# Tuning a helical minibinder against a bacterial FHA domain

The target was a bacterial protein containing a forkhead-associated (FHA) domain, a fold known for recognizing phosphothreonine peptides. Its binding site combined a helical surface, bearing aromatic, aliphatic and lysine side chains, with neighboring loops rich in basic and polar residues.

Target sequence: MAKLIFDYPFMEKEYILDKDEIYIGRLATNDLSIPDYKIFKKLPVTTQKELLNLLTKVSRRHAKITFKNGKYYIQDIGTKGVGSKYGTYVNEIKLEVKKEYPLSPGDRIRFGSVECIFED

Starting binder sequence: MSPAQIMIEYLRGRLRYAARNASPETRRVIRRLIRLARRYEGDPVLGERAARIAALEILEYLPD

The predicted pose of the binder on its target:
Amino acid sequence: MAKLIFDYPFMEKEYILDKDEIYIGRLATNDLSIPDYKIFKKLPVTTQKELLNLLTKVSRRHAKITFKNGKYYIQDIGTKGVGSKYGTYVNEIKLEVKKEYPLSPGDRIRFGSVECIFED
Amino acid sequence: MSPAQIMIEYLRGRLRYAARNASPETRRVIRRLIRLARRYEGDPVLGERAARIAALEILEYLPD
Repeated sequence: MAKLIFDYPFMEKEYILDKDEIYIGRLATNDLSIPDYKIFKKLPVTTQKELLNLLTKVSRRHAKITFKNGKYYIQDIGTKGVGSKYGTYVNEIKLEVKKEYPLSPGDRIRFGSVECIFED
Repeated sequence: MSPAQIMIEYLRGRLRYAARNASPETRRVIRRLIRLARRYEGDPVLGERAARIAALEILEYLPD
């Protein structure tokens, strides 16, 4: 089963890609929120404050991952569909807004300032 | 510094930036969060709760 691997105190280590469409961003209504609010809520306030500048660089509706025809794709969307403010990157290459990019195992994905690894 | 004071300091910094660059709605949210944190600043329990609410609202409602 495909997954995203995070290494941050505000995320579960693994997020399983178990739906055909996964919306990602700061809003709690995303399928994958950054931060994971159940975890973030329990952090010390000093840690929460220190993380705010990093986390506010993730757009409220930043990106989505889709599964179709046996493959996973990622695209940058942004809160109003005009692109995330700080960009979505795969292996440090900035994605075009609303254009699908096929994911390969080991790809490093970055949502503004927050990074994960795609594993399948 | 208390949790409320920590968040008030952060919010005041954001408000200074927002005064030049952000919508009236964004400024209104920040001012509301400052008022909340100041209201309970002297209460260890409620002050911390207010600080935590502010952190969550910054993440959910402030524009990217």

The 64-residue binder met the target through its first and third helices and its tail. From helix 1, Pro3, Ile6, Met7 and Tyr10 lay along the target's Val45, Lys49 and Leu52. From helix 3, Ala55, Leu56 and Leu59 covered a patch around the target's Phe40, while the terminal Asp64 formed salt bridges with the target's Arg26 and Arg60.

All structures and outcomes here came from computation, and no affinity was measured. Each variant was built from and compared with the incumbent, the best design up to that point.

## 1. I6E, R14F and A55S

The variant carrying I6E, R14F and A55S scored below the starting design. In the binder, Glu6 still lay against the target's Lys49, and Ser55 kept alanine's contacts with the target's Phe40 and Gln48. Phe14 made no steady contact, where arginine had grazed the target's Asn53 and Thr56.

Binder Glu48 gained contact with Val45 of the target as Ala51 lost it. The binder's Leu56 also left the target's Tyr37, and Asp64 lost its salt bridge to Arg26. Placing polar groups at two packing positions may have unsettled the fit, though no mutation could be blamed alone.

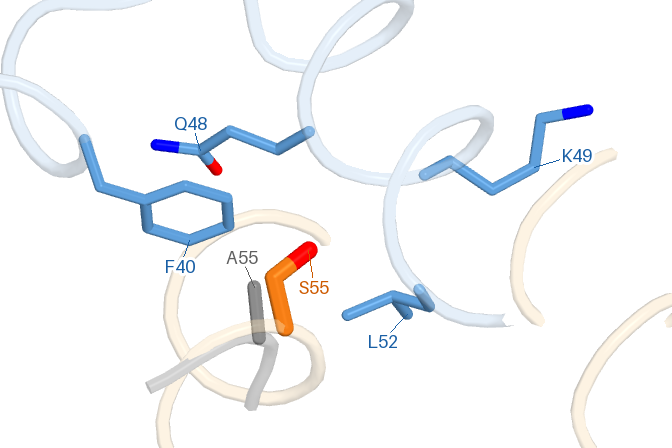
A55S beside the target's Phe40, Gln48, Lys49 and Leu52, with the old side chain gray, the new one orange and target residues blue. Dashes in these pictures mark polar contacts in a single prediction; the text goes by what most predictions agree on, which may be fewer bonds.

## 2. I6L and L59D

Combining I6L with L59D greatly reduced predicted binding, and no reliable pose emerged. The binder's Leu59 had nestled among the target's Arg26, Pro35, Tyr37, Phe40, Leu52 and Leu55. Burying a carboxylate in such a largely nonpolar pocket is costly, so L59D was the likelier cause, although I6L also altered a residue touching the target's Lys49.

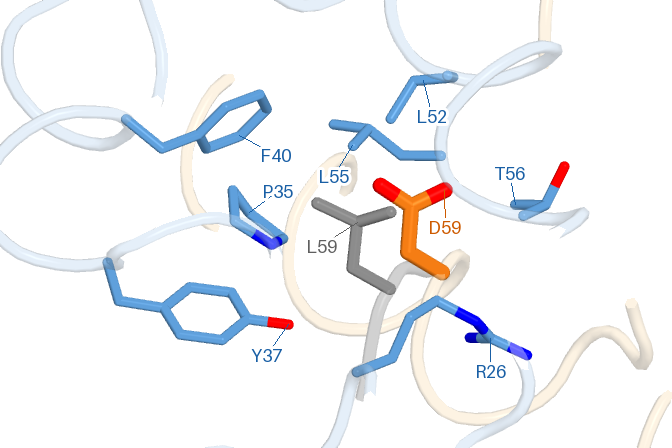
L59D, with the variant laid onto the earlier pose, among target residues including Pro35, Tyr37, Phe40, Leu52 and Leu55.

## 3. P3Y, I6L and E9A

With P3Y, I6L and E9A, the design scored far below the incumbent. Binder Tyr3 kept proline's contact with the target's Val45 and added Thr46, but Leu6 only brushed Thr46 and Lys49, where isoleucine had rested firmly on the lysine. Position 9 had no steady target contact in either form.

On helix 3, Ala51 and Ala55 lost their respective contacts with the target's Val45 and Gln48. Reshaping the start of helix 1 may have changed how both helices sat.

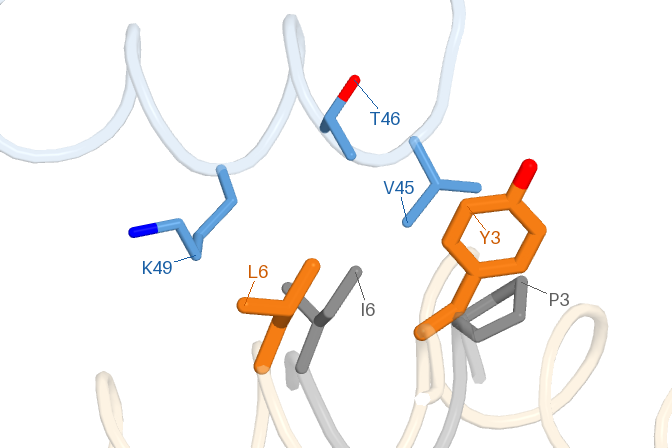
P3Y and I6L near the target's Val45, Thr46 and Lys49.

## 4. I6F, E48A and Y61R

Predicted binding fell sharply with I6F, E48A and Y61R. Binder Phe6 retained contact with the target's Lys49, while positions 48 and 61 remained marginal neighbors of the target's Val45 and Arg60, respectively.

The differences appeared elsewhere. Binder Ala51 and Ala55 again parted from the target's Val45 and Gln48, and Asp64 lost its Arg26 salt bridge while gaining contact with Lys85. The bulky ring at position 6 might have shifted the binder, but its effect was not isolated.

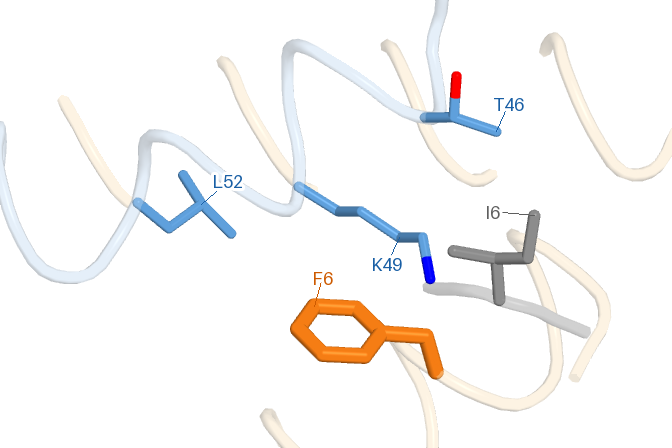
I6F beside the target's Thr46, Lys49 and Leu52.

## 5. E48D, A55E and Y61W

The E48D, A55E and Y61W variant scored far below the incumbent and could not be placed with confidence. Binder positions 48 and 61 had hardly reached the target, whereas Ala55 had sat directly against its Phe40 and Gln48. A long, charged glutamate probably fitted poorly in a space occupied by a methyl group, though the other mutations may have contributed.

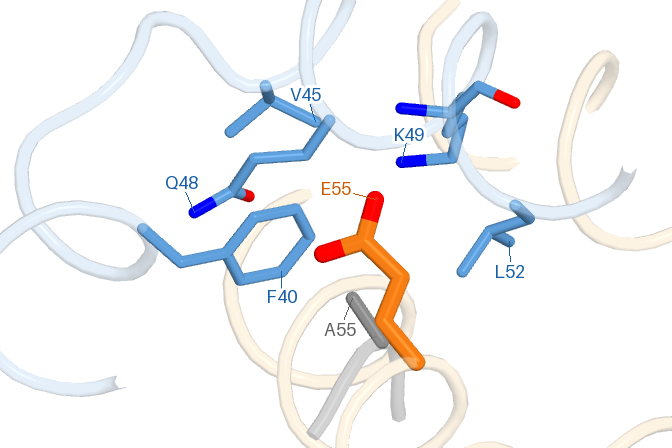
A55E among the target's Phe40, Val45, Gln48, Lys49 and Leu52.

## 6. M7I and A51N

Together, M7I and A51N strongly reduced predicted binding and left the pose uncertain. The binder's Met7 had lain across the target's Lys49 and Leu52, and Ala51 against Val45. Isoleucine is shorter and less adaptable than methionine, while asparagine would bring a polar amide to a nonpolar contact. Either could have spoiled the fit, and the starting design remained the incumbent.

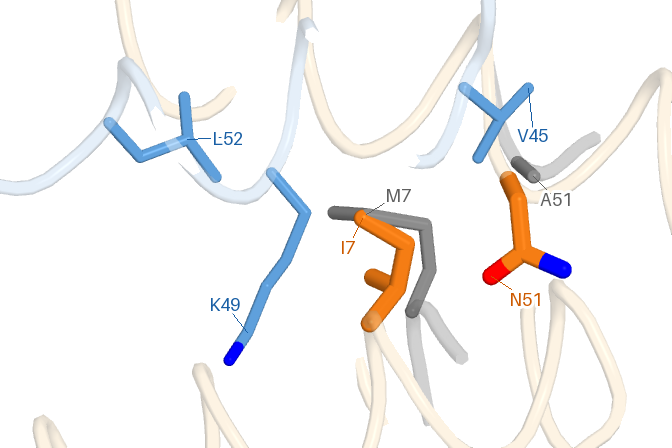
M7I and A51N near the target's Val45, Lys49 and Leu52.

## 7. A18R, V29F and G42N

A18R, V29F and G42N improved predicted binding, and this variant became the incumbent. In the loop after binder helix 1, Ala18 had made no steady contact. Arg18 reached the target's Thr56, packed against it, and hydrogen-bonded to its side chain and to the backbones of Asn53 and Thr56. Arginine suits such a polar edge because it combines reach with several hydrogen-bond donors.

Binder Arg14 also settled against the target's Thr56, although Ala51 and Ala55 lost contact with Val45 and Gln48. Positions 29 and 42 stayed off the interface. Arg18 thus offered the most direct explanation, but effects of the other mutations on the binder's fold could not be excluded.

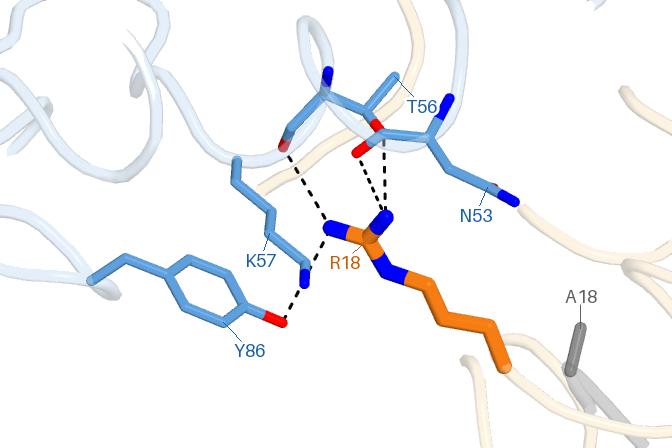
A18R near the target's Asn53, Thr56, Lys57 and Tyr86, with the old binder laid onto the new pose.

## 8. R18L and A55M

Introducing R18L and A55M gave a variant that scored far below the new incumbent. Binder Leu18 kept none of arginine's contacts with the target's Asn53 and Thr56. Met55 left the target's Phe40 and lay against Val45, Gln48 and Lys49 instead.

Meanwhile, binder Met7 lost the target's Lys49 and Leu52, and Asp64 lost its salt bridge to Arg26. The longer side chain at position 55 may have crowded out Met7, compounding the loss of the loop's hydrogen bonds.

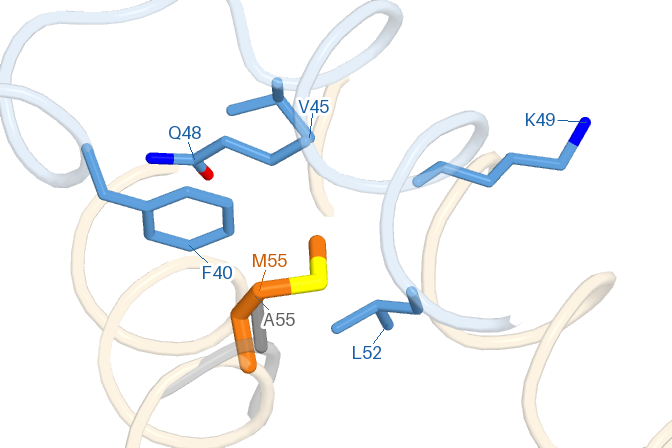
A55M among the target's Phe40, Val45, Gln48, Lys49 and Leu52.

## 9. P3A and A54V

P3A and A54V left predicted binding essentially unchanged, so neither was retained. Binder Ala3 touched the target's Val45 as proline had, suggesting that a small nonpolar group sufficed there. Position 54 made no steady contact as either alanine or valine.

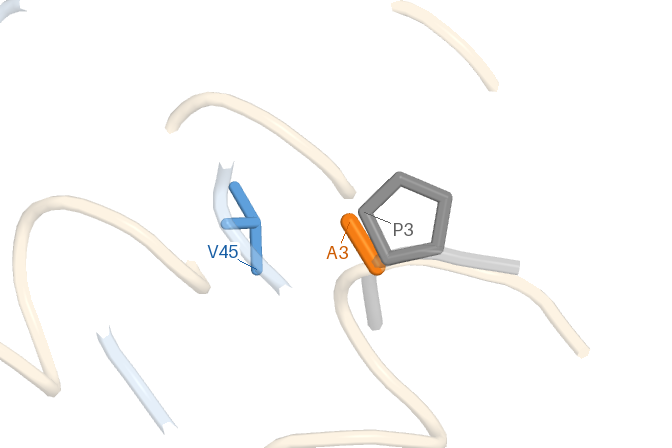
P3A beside the target's Val45.

## 10. I6M, R12K and N21G

The variant with I6M, R12K and N21G scored about level with the incumbent and was set aside. Binder Met6 rested on the target's Thr46 instead of Lys49, while positions 12 and 21 remained off the interface.

Binder Arg18 lost its hydrogen bonds to the target's Asn53 backbone and Thr56 side chain, and Ala55 lost contact with Phe40. The contacts did not explain why these losses cost so little, which cautioned against treating each bond as essential.

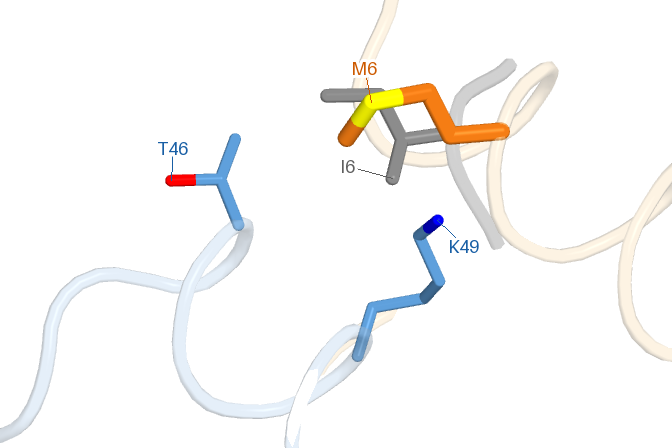
I6M near the target's Thr46 and Lys49.

## 11. P3A and D64E

Pairing P3A with D64E made no appreciable difference to predicted binding, and the incumbent stood. Binder Ala3 again touched the target's Val45. Glu64 preserved the salt bridge to the target's Arg60 and the hydrogen bond to Ser59, and added contact with Tyr86. It gave up the Arg26 salt bridge and hydrogen bonds to Thr79 and Lys85, while binder Arg14 stopped packing against the target's Thr56.

These basic loops apparently accepted either acidic side chain, even with a different bonding pattern.

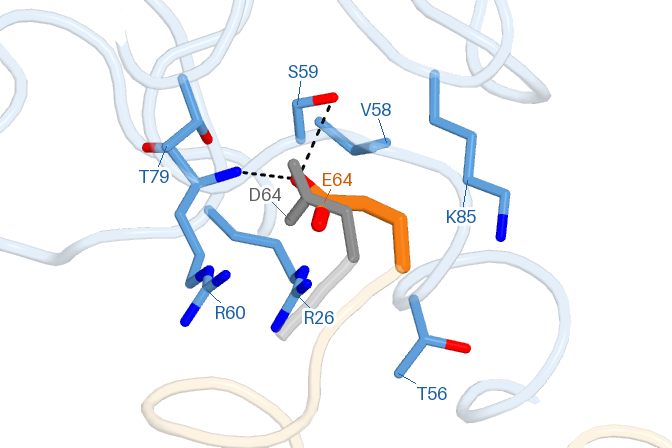
D64E among target residues including Arg26, Ser59, Arg60, Thr79 and Lys85.

## 12. L56A, E57Q and E60R

Predicted binding was severely reduced by L56A, E57Q and E60R, and no dependable pose was found. The binder's Leu56 had covered the target's Tyr37, Phe40 and Lys41, a surface too broad for alanine to span. Binder Glu60 had touched Tyr37, and its replacement would put positive charge near the target's Arg26 and Arg60. Position 57 had made no steady contact. Lost packing and charge repulsion were both plausible causes.

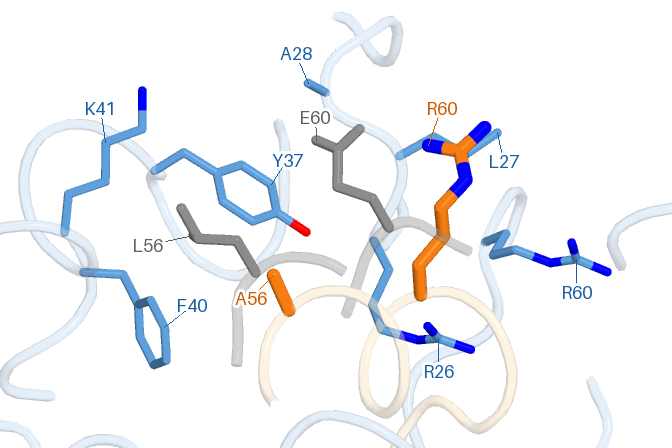
E60R and L56A, with the variant laid onto the earlier pose, near the target's Arg26, Tyr37, Phe40, Lys41 and Arg60.

## 13. R14L and Y61R

The R14L and Y61R variant scored above the incumbent and replaced it. Binder Arg14 had touched and hydrogen-bonded to the target's Thr56, but Leu14 made no steady contact. Arg61, like the tyrosine before it, only grazed the target's Arg60.

The gains lay elsewhere: binder Ala51 returned to the target's Val45, Leu62 packed against Thr56, and Asp64 against Arg60. Binder Arg18 lost its bond to the target's Asn53 backbone. The binder may have settled differently, but the mutated residues' own contacts did not explain the improvement. Y61R had also appeared in the much lower-scoring variant 4, so it was no guarantee of benefit.

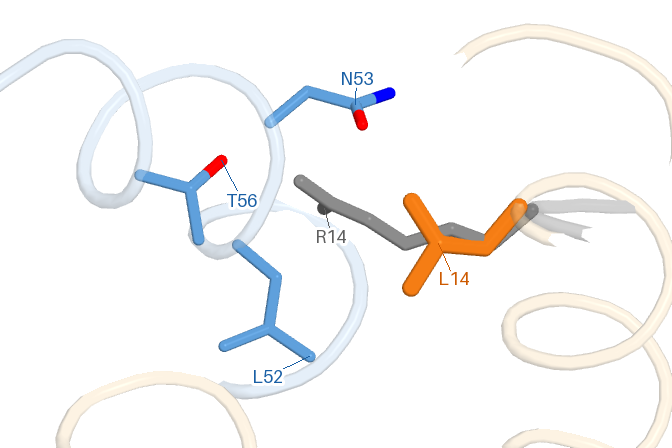
R14L near the target's Leu52, Asn53 and Thr56.

## 14. L59H and L62V

With L59H and L62V, the score dropped far below the incumbent's, and the binder had no convincing placement. Histidine would put a polar ring in the target's nonpolar pocket around Phe40, Leu52 and Leu55. Valine would shorten binder residue 62, which had packed on the target's Thr56 and bonded through its backbone to Arg26. The result echoed that of L59D, although neither mutation at position 59 was tested alone.

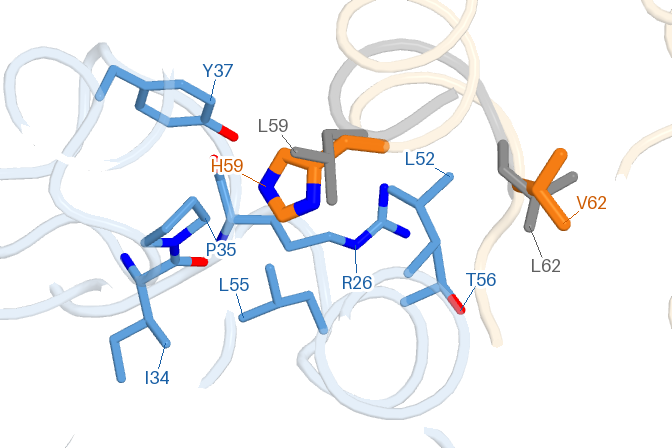
L59H and L62V, with the variant laid onto the earlier pose, near the target's Arg26, Pro35, Tyr37, Leu52, Leu55 and Thr56.

## 15. L59M and E60Q

After L59M and E60Q, predicted binding was about the same, and neither mutation was carried forward. Binder Met59 preserved leucine's pocket contacts and backbone hydrogen bond, and also packed against the target's Arg26. A flexible, nonpolar side chain of similar size appeared to be an adequate substitute.

Where binder Glu60 had only skimmed the target, Gln60 touched its Leu27 and hydrogen-bonded to Tyr37 and the backbones of Arg26 and Ala28. Binder Ala55 exchanged the target's Phe40 and Leu52 for Gln48. The added hydrogen bonds brought no net predicted gain.

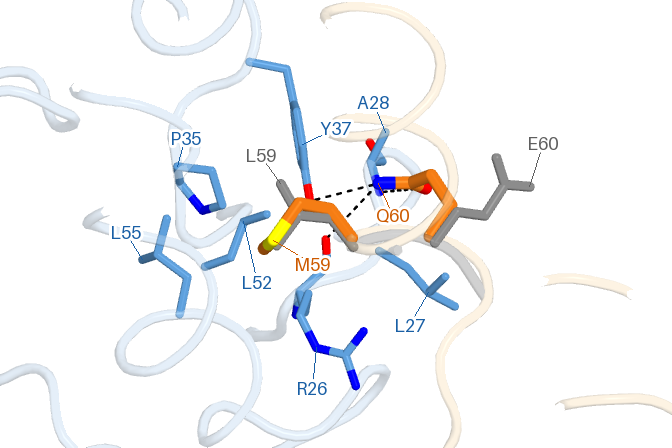
L59M and E60Q among the target's Arg26, Leu27, Ala28, Pro35, Tyr37, Leu52 and Leu55.

## 16. L59V and D64Q

A large reduction in predicted binding followed L59V and D64Q, with no trustworthy pose. Valine kept binder position 59 nonpolar but was probably too short to fill the target's pocket. Glutamine removed the side-chain charge with which binder Asp64 had paired with the target's Arg26 and Arg60. Both ends of this part of the interface changed at once, so their contributions could not be separated.

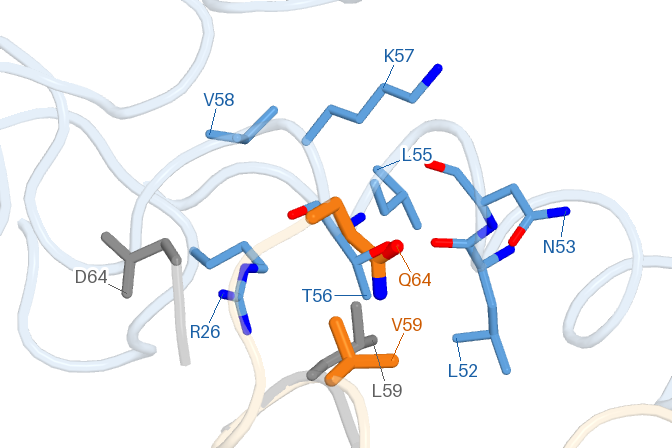
L59V and D64Q, with the variant laid onto the earlier pose, near target residues including Arg26, Leu52, Leu55 and Thr56.

## 17. E9A and A54V

E9A and A54V scored much like the incumbent and were not adopted. Neither binder position made steady contact before or after mutation, and the only loss was between binder Ala55 and the target's Leu52. This suggested that E9A had not driven the decline in variant 3.

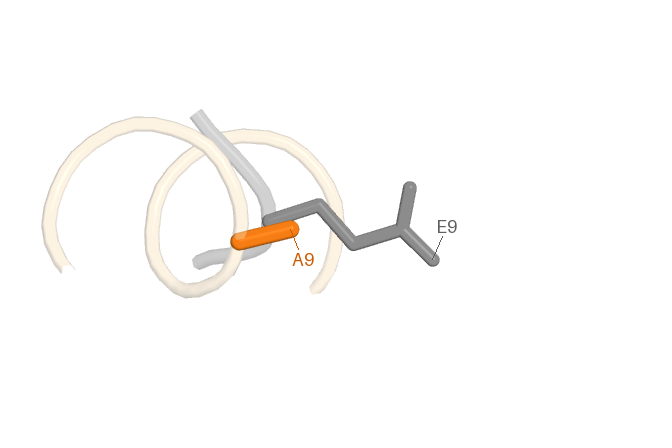
E9A, with no target residue close enough to be drawn.

## The resulting design

The best design was variant 13, which carried R14L, A18R, V29F, G42N and Y61R. It scored far above the starting design and had a confidently predicted interface.

Final binder sequence: MSPAQIMIEYLRGLLRYRARNASPETRRFIRRLIRLARRYENDPVLGERAARIAALEILERLPD

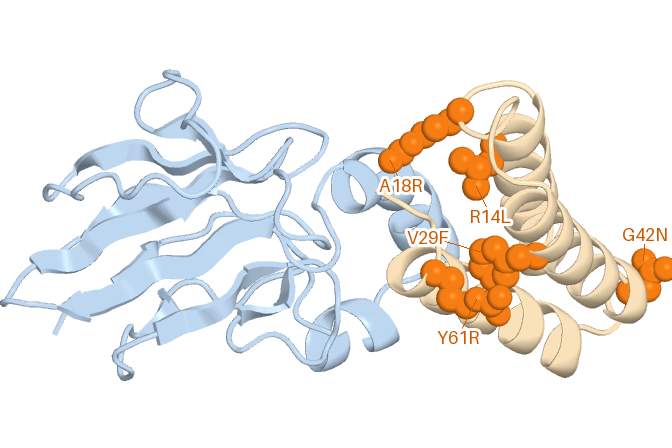
The whole final complex, with the target pale blue, the binder pale orange and side chains that differ from the start shown as orange spheres.

## What the target wanted from a binder

The predictions favored a nonpolar center on binder helix 3. Leucine or methionine at position 59 filled the pocket lined by the target's Pro35, Tyr37, Phe40, Leu52 and Leu55, while Leu56 covered Tyr37, Phe40 and Lys41. Small alanines suited binder positions 51 and 55. On helix 1, the favored pattern was proline or alanine at 3, isoleucine or methionine at 6, and the original Met7 and Tyr10.

At the edges, the predictions favored arginine at binder position 18, reaching the target's Thr56, and an acidic residue at 64, facing its basic loops. The best design also retained binder Arg52, bonded to the backbones of the target's Lys41 and Leu43, and backbone hydrogen bonds from binder residues 58, 59 and 62 to the target's Arg26.

The changes to avoid, judging from these predictions, were polar or shorter side chains at binder position 59, larger or polar ones at 51 and 55, aromatic bulk at 3 and 6, truncation at 56, and loss of charge at 18 or 64. Because every variant combined mutations, each of these preferences remained an inference.